An antibody binding this site on an MBL fold metallo-hydrolase from Streptomyces faces a mixed chemical problem. Helices and loops present hydrophobic side chains among acids, lysines and exposed backbone, so a binder has to cover greasy surface without leaving polar groups stranded. All structures and binding outcomes described here came from computation, and none was measured.

Target sequence: GDLTLEGHTFELKGGPAGLPDRHYLWQAESRALLGGVLLFQQEHVWVADTPTPDDRAAWIDLLDEMAALAPELVVPGHRLPGTAADASAITATRAYLTAFEEELGKAADGAALTEALVKRYPDNGMLIAAQIGAKVAKGEMKWG

Starting antibody Fv: VH: QVQLQQSGPGLVKPSGTLSLTCAVSGASLAYRQYFSWVRQSPGRGLEWIGGIFGTGFTFYSPSLKSRVTMSVDQPKNQFSLHLTSVTAADTAVYYCARERRAFDYWGQGTLVTVSS VL: DIQLTQSPSSLSVSVGDRVTITCRASQAVDYLWAWYQQKPGKAPKLLLYADSNLASGVPSRFSGSGSGTDFTLTISSLQPEDFATYYCQHNFFESFFGGGTKVEIK

Predicted structure:
Amino acid sequence: GDLTLEGHTFELKGGPAGLPDRHYLWQAESRALLGGVLLFQQEHVWVADTPTPDDRAAWIDLLDEMAALAPELVVPGHRLPGTAADASAITATRAYLTAFEEELGKAADGAALTEALVKRYPDNGMLIAAQIGAKVAKGEMKWG
Amino acid sequence: QVQLQQSGPGLVKPSGTLSLTCAVSGASLAYRQYFSWVRQSPGRGLEWIGGIFGTGFTFYSPSLKSRVTMSVDQPKNQFSLHLTSVTAADTAVYYCARERRAFDYWGQGTLVTVSS
Amino acid sequence: DIQLTQSPSSLSVSVGDRVTITCRASQAVDYLWAWYQQKPGKAPKLLLYADSNLASGVPSRFSGSGSGTDFTLTISSLQPEDFATYYCQHNFFESFFGGGTKVEIK
Repeated sequence: GDLTLEGHTFELKGGPAGLPDRHYLWQAESRALLGGVLLFQQEHVWVADTPTPDDRAAWIDLLDEMAALAPELVVPGHRLPGTAADASAITATRAYLTAFEEELGKAADGAALTEALVKRYPDNGMLIAAQIGAKVAKGEMKWG
Repeated sequence: QVQLQQSGPGLVKPSGTLSLTCAVSGASLAYRQYFSWVRQSPGRGLEWIGGIFGTGFTFYSPSLKSRVTMSVDQPKNQFSLHLTSVTAADTAVYYCARERRAFDYWGQGTLVTVSS
Repeated sequence: DIQLTQSPSSLSVSVGDRVTITCRASQAVDYLWAWYQQKPGKAPKLLLYADSNLASGVPSRFSGSGSGTDFTLTISSLQPEDFATYYCQHNFFESFFGGGTKVEIK
């Protein structure tokens, strides 16, 4: 359905069966995408709330939907000051989730997974997010 | 740029409560932020006390967990440390620090002396 | 539980010297190491994160290296402003610090 915000109409998209509470807003006239909690840039992606591979695969599917819209303005829900407001947040989030699944399959435990993520993304902020996400994905911690 | 400004009393009586506040400027606690308290003493060196998200979620050092609490005041953009039942062993310089990739911003430090 | 043994505890050196400080972990760890510099009366200052990445504004004479249990901070040519105490840190949920290395003028 549609959502009106400050006099502008946005299409509410997302909320697939695997992630029913995960939506984004799209406005075709301005080609603007408001990504909410789905988009991260220059930070370790918060995956503790999507603890299963199926949930994260559904997230990648949403990112592919977003990319297919060819947005010109992209606003992530968590944006570092000075970062671009373009499609790079979609690309960065997708790349991180892909790397997360690859490293999850190799790592023996949460510590090893965290080390692998930091090796791939040594400049990403919010190190604590990688640590928590890795422990949850390895069954060493419950979140929520 | 991020700045951390500490405040709180520098003298605490034995068995009392140590209370310190860290005021943050240049970043909002409303955005995902993670901060820690670290203390430094001649006998213990640098020792991590615990960490807190801007939302109020906390993690505490196992050795101090029974005596430590931390809290955030989002409207004031501040977070605080409380350490109860203090002894002379708790005399130290206390620092707040922000963690991104590591502890990249630190408060100025507060010497807290536990003495009669 | 990670224990960090930092060595040496102190160094007496001259301007221009190459300085090497080693931190040994009780378990093999990678990519979660940081190094800090601290001058008297001041808070620690971040030098390196993720083993070998320089923090903003840190001169290139500082470098980090190592693998397994041994990690090293190197100052290639010591400058007068580098006389300070240096600490290693390993951070996996809980933060652990080395005991420090005081670098003093000879």

Residues are numbered sequentially along each chain. Antibody positions are labelled heavy-chain or light-chain, and the residues they contact belong to the target. Each variant was compared with the parent sequence, meaning the best design up to that point.

The first variant changed heavy-chain Tyr34 to Arg in CDR-H1 and light-chain Tyr31 to Met in CDR-L1. Predicted affinity decreased sharply. In the parent sequence, Tyr34 lay against the target's Ile128, and Tyr31 against Val118 and Lys119. The variant could not be placed reliably, so its contacts were unknown, though a charge beside an isoleucine was a plausible liability.

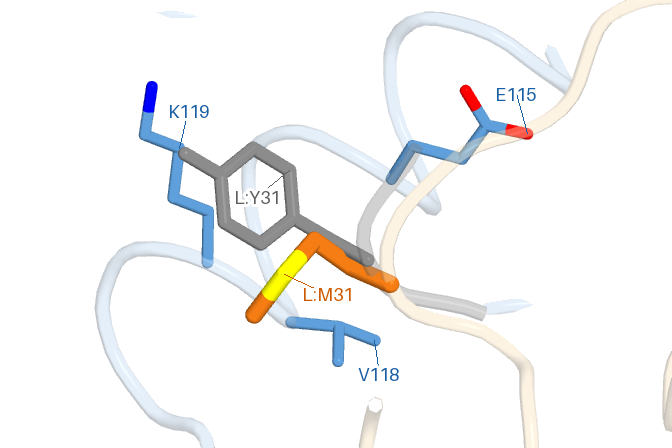
Light-chain Tyr31 to Met near Glu115, Val118 and Lys119, with the old side chain gray, the new one orange and target residues blue. Throughout, dashed lines are the polar contacts of just the one model drawn; the discussion ignores those that don't recur across predictions.

Changing heavy-chain Arg32 to Leu in CDR-H1, light-chain Tyr31 to Lys and light-chain Phe92 to Asp in CDR-L3 reduced predicted binding. Leu32 kept the target's Trp46 and Met126 but exchanged His78 for Phe40, while Lys31 left Val118 and Lys119 for Glu115. Asp92 formed a salt bridge with Lys135, where the phenylalanine had covered Gly110, Ala111, Thr114, Gln131 and Lys135. One ion pair may have been poor compensation for that broad packing.

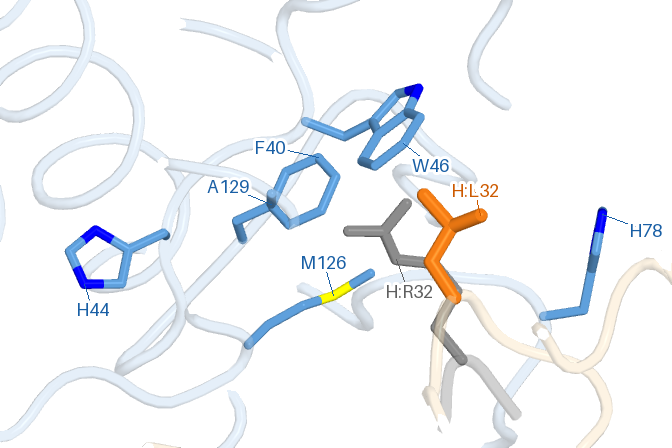
Heavy-chain Arg32 to Leu, with target Phe40, Trp46, His78 and Met126.

A variant with heavy-chain Phe59 to Trp in CDR-H2 and light-chain Ala50 to Met in CDR-L2 was far inferior by the score. The original residues had rested on the target's Ile132 and Pro122, respectively. Both replacements were larger, so crowding was possible, but no dependable complex emerged to show it.

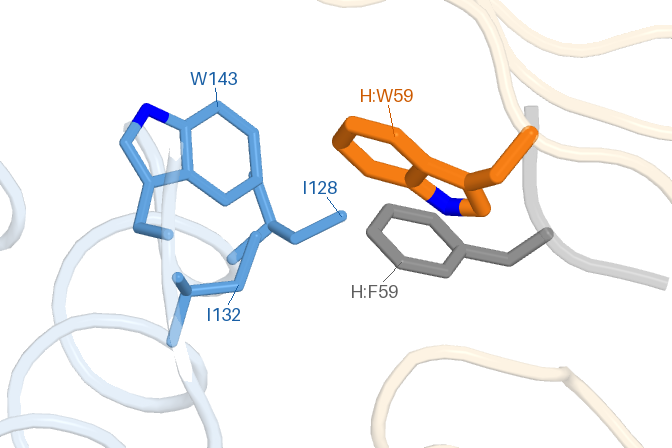
Heavy-chain Phe59 to Trp, with target Ile128, Ile132 and Trp143.

Next came heavy-chain Phe57 to Thr in CDR-H2, light-chain Asn53 to Ser in CDR-L2 and light-chain Phe93 to Leu in CDR-L3. Predicted affinity increased. Thr57 still met the target's Trp143, and Ser53, like the asparagine, only grazed Pro122 and Asp123. Leu93 retained Ile128, Ile132 and a backbone hydrogen bond to Gln131, giving up Met141 while adding packing against Gln131 and Lys135. Leucine may have fitted this helix face better, although its contribution was not isolated. All three changes entered the parent sequence.

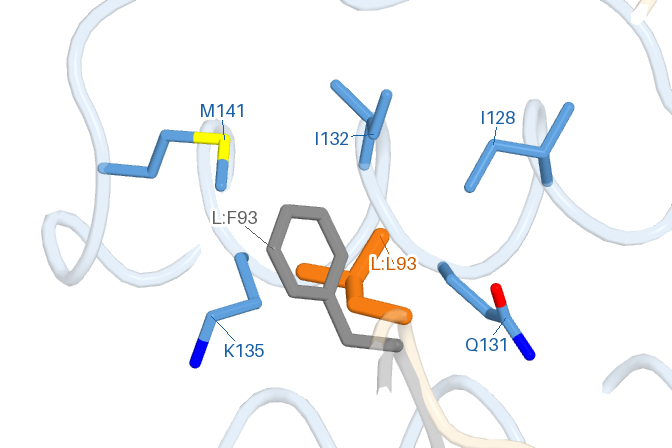
Light-chain Phe93 to Leu, with target Ile128, Gln131, Ile132, Lys135 and Met141.

With light-chain Tyr31 to Gln and light-chain Ser53 to Tyr, predicted binding was reduced. Tyr53 gained packing on the target's Pro122, but Gln31 lost Val118 and Lys119 and merely skimmed Gln131 and Lys135. Heavy-chain contacts with Met126, Ile132 and Glu43 also loosened, suggesting a cost spread across the interface.

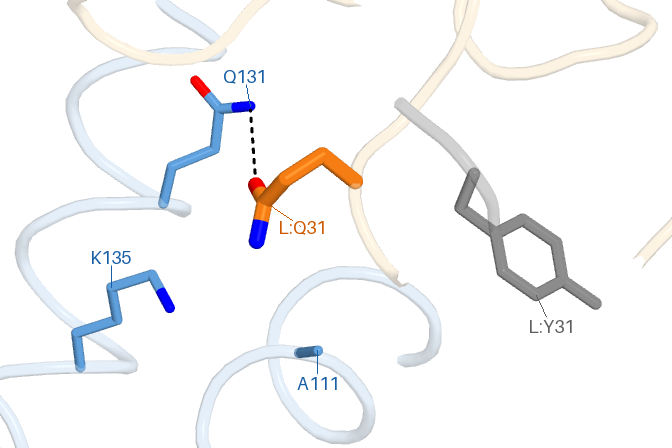
Light-chain Tyr31 to Gln near target Ala111, Gln131 and Lys135, with the old binder superimposed on the new pose.

Two CDR-H2 changes, heavy-chain Phe53 to Tyr and Thr57 to Arg, decreased predicted affinity greatly. Phe53 had sat among the target's Trp46, Met126, Ile128, Ile132 and Trp143, with Thr57 also on Trp143. The variant's position was uncertain. Adding a hydroxyl and a charge beside this hydrophobic cluster may have been unfavorable, since polar groups shed water at a cost.

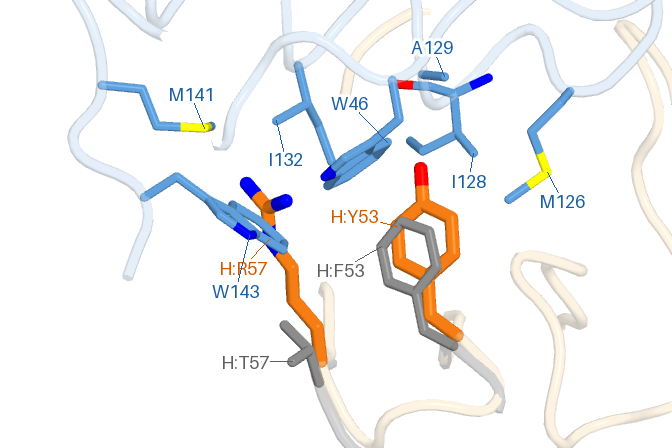
Heavy-chain Phe53 to Tyr and Thr57 to Arg, overlaid on the earlier pose, with target Trp46, Met126, Ile128, Ile132 and Trp143.

Heavy-chain Tyr34 to Gly, Phe59 to Ile and, in CDR-H3, Arg101 to Phe together gave a variant far inferior by the score. It had no trustworthy binding geometry. Glycine removed the ring that covered the target's Ile128, isoleucine reshaped the side chain against Ile132 and Met141, and phenylalanine could not donate the arginine's hydrogen bond to the Asp123 backbone. Any of these might have mattered.

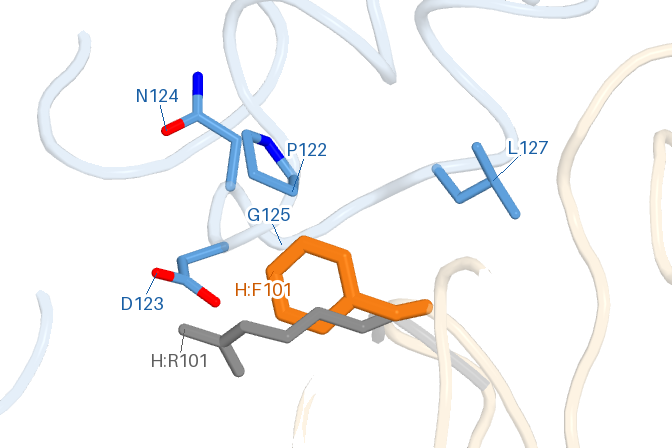
Heavy-chain Arg101 to Phe, overlaid on the earlier pose, with target Pro122, Asp123 and Asn124.

When heavy-chain Arg101 to Met was paired with light-chain Phe92 to Tyr, predicted binding was greatly reduced. Methionine lacked the charge and hydrogen-bond donors that suited the target's Asp123, and tyrosine added a hydroxyl to the ring lying on Ala111, Thr114, Gln131 and Lys135. Without a credible modelled complex, the cause remained open.

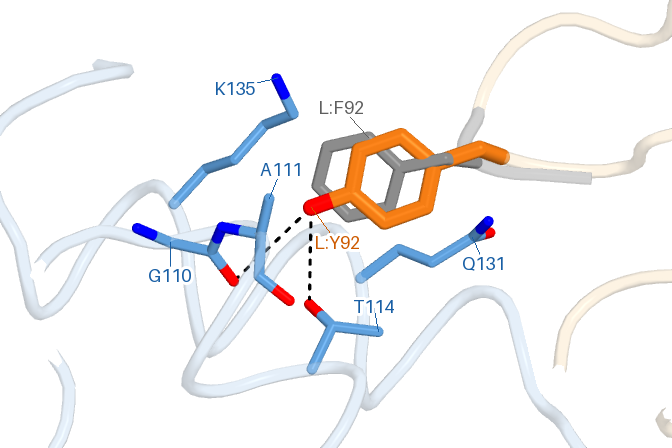
Light-chain Phe92 to Tyr, with target Ala111, Thr114, Gln131 and Lys135.

Heavy-chain Arg32 to Gln, combined with light-chain Tyr49 to Asp in the framework, decreased predicted affinity. Gln32 touched the target's Trp46 instead of Phe40 and Met126. Asp49 lost the tyrosine's hydrogen bond to Asp123 and only brushed Leu127. The antibody shifted, and the backbone hydrogen bonding of heavy-chain Arg101 moved from Asp123 to Pro122 and Asn124. Repulsion between the two aspartates may have contributed.

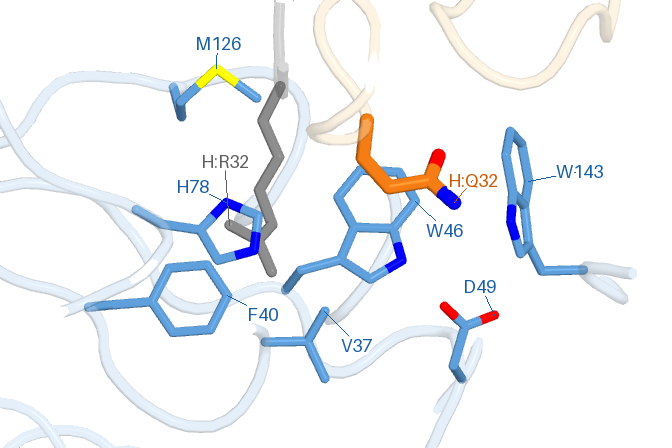
Heavy-chain Arg32 to Gln, with target Phe40, Trp46, Asp49 and Met126.

Another variant carried heavy-chain Thr57 to Leu, heavy-chain Arg101 to Tyr and light-chain Asp30 to His in CDR-L1. It was markedly inferior by the score. Leu57 kept the target's Trp143. His30 removed a like-charge pairing with Glu115, still hydrogen-bonded to it, and packed on Ala111 and Ala112. However, Tyr101 made only glancing contact around Asp123, and light-chain Tyr31 lost Val118. These losses apparently outweighed the attractive chemistry at position 30.

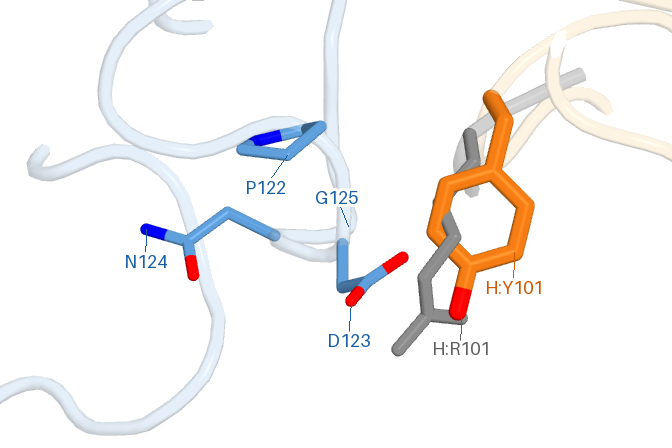
Heavy-chain Arg101 to Tyr, with target Pro122, Asp123, Asn124 and Gly125.

After heavy-chain Thr57 to Tyr, light-chain Tyr31 to Arg and light-chain Leu93 to Pro, predicted binding was reduced. Tyr57 stayed on the target's Trp143, while Arg31 traded packing on Val118 and Lys119 for a backbone hydrogen bond to Glu115. Pro93 scarcely reached Ile128 and lost the leucine's other contacts, including the hydrogen bond to Gln131, perhaps because proline has no backbone NH and constrains a loop.

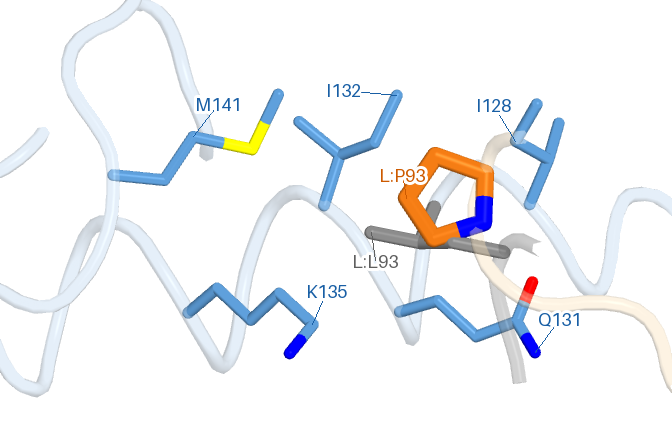
Light-chain Leu93 to Pro, with target Ile128, Gln131, Ile132 and Lys135.

Heavy-chain Phe59 to Leu, light-chain Tyr49 to Lys and light-chain Phe92 to Asn produced a steep decrease in predicted affinity. These changes removed the rings contacting the target's Ile132 and Met141, Asp123, and the Ala111 patch, respectively. Lysine could in principle pair with Asp123, but the variant found no reliable placement in which to assess that.

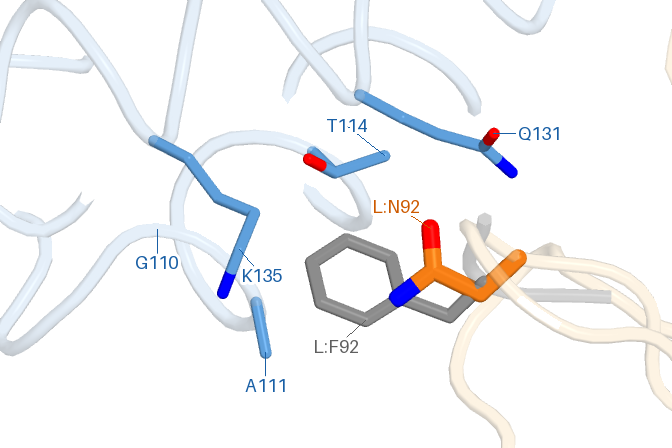
Light-chain Phe92 to Asn, overlaid on the earlier pose, with target Ala111, Thr114, Gln131 and Lys135.

The combination of heavy-chain Arg100 to Pro in CDR-H3, light-chain Tyr31 to Phe and light-chain Phe92 to Tyr was far inferior by the score. Pro100 kept backbone hydrogen bonding with the target's Met126 and Leu127 but lost the salt bridge to Glu43. Phe31 moved from Val118 and Lys119 to Thr114 and Glu115, and Tyr92 held Gln131 and Lys135 but lost Ala111 and Thr114. The backbone pairing apparently could not offset these side-chain differences.

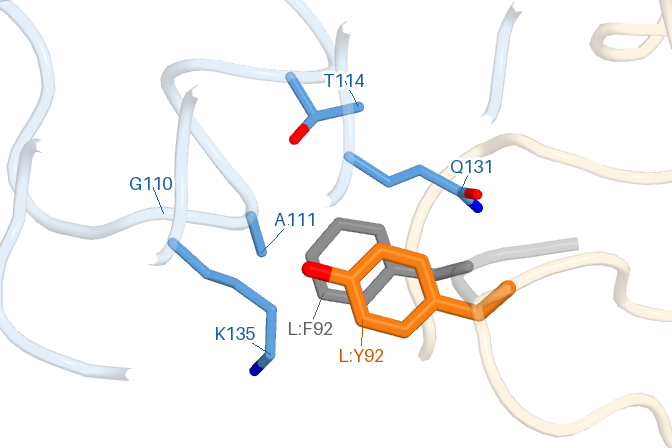
Light-chain Phe92 to Tyr, with target Gly110, Ala111, Thr114, Gln131 and Lys135.

Changing heavy-chain Tyr31 to Trp in CDR-H1 and light-chain Leu93 to Thr reduced predicted binding substantially. This tyrosine had been only marginally in contact with the target's Gly77 and His78, whereas Leu93 had packed on Ile128, Gln131, Ile132 and Lys135. Shorter, more polar threonine may have covered that surface poorly, but the complex was too uncertain to tell.

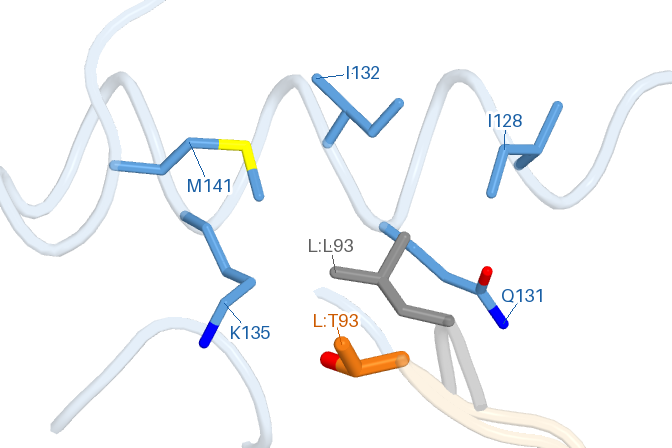
Light-chain Leu93 to Thr, overlaid on the earlier pose, with target Ile128, Gln131, Ile132 and Lys135.

With heavy-chain Phe53 to Ile and Arg100 to Tyr, predicted affinity increased. Ile53 kept the target's Ile128, Ile132 and Trp143 while releasing Trp46 and Met126. Tyr100 replaced the Glu43 salt bridge with a hydrogen bond, preserved packing on Glu43 and Gly125 and the backbone pairing, and added packing on Met126. Heavy-chain Glu99 gained contact with Leu127 and a hydrogen bond to the Ile128 backbone, although light-chain Leu93 lost Ile128 and its Gln131 hydrogen bond. Tyrosine may have served both the acid and the methionine, but neither change was tested alone. Both were kept.

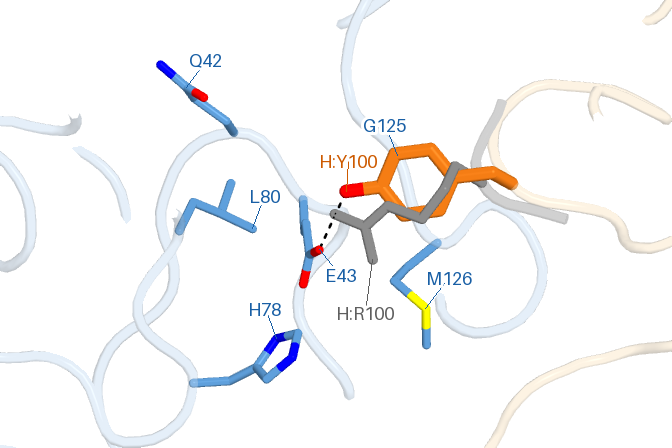
Heavy-chain Arg100 to Tyr, with target Glu43, Gly125 and Met126.

This variant was the best overall, far superior to the starting design by the score and with a confidently modelled interface. It carried heavy-chain Ile53, Thr57 and Tyr100 with light-chain Ser53 and Leu93.

Final antibody Fv: VH: QVQLQQSGPGLVKPSGTLSLTCAVSGASLAYRQYFSWVRQSPGRGLEWIGGIIGTGTTFYSPSLKSRVTMSVDQPKNQFSLHLTSVTAADTAVYYCAREYRAFDYWGQGTLVTVSS VL: DIQLTQSPSSLSVSVGDRVTITCRASQAVDYLWAWYQQKPGKAPKLLLYADSSLASGVPSRFSGSGSGTDFTLTISSLQPEDFATYYCQHNFLESFFGGGTKVEIK

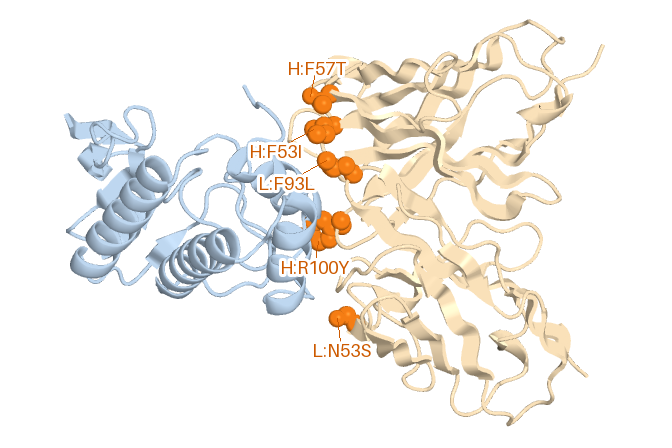
The final complex, with the target pale blue, the antibody pale orange and side chains differing from the start shown as orange spheres.

The predictions favored hydrophobic cover for the target's Ile128, Ile132, Met141 and Trp143, supplied by heavy-chain Tyr34, Ile53 and Phe59, with small Thr57 sufficient at the edge. In CDR-H3, they favored backbone pairing with Met126 and Leu127 and a side chain at position 100 that both packed and hydrogen-bonded to Glu43. The target's Asp123 was best served by hydrogen-bond donors, heavy-chain Arg101 and light-chain Tyr49, while heavy-chain Arg32 paired with the target's Asp49. Along the helices, the preferred residues were light-chain Tyr31 on Val118 and Lys119, Phe92 on Ala111 and Thr114, and Leu93 on Gln131, Ile132 and Lys135.

The predictions disfavored variants that traded broad packing for a single polar contact, added charge beside the hydrophobic cluster, or replaced the donors at Asp123. Even adding a hydroxyl to heavy-chain Phe53 or light-chain Phe92 appeared only in inferior variants. Because every variant combined changes, these preferences remain inferences about individual positions.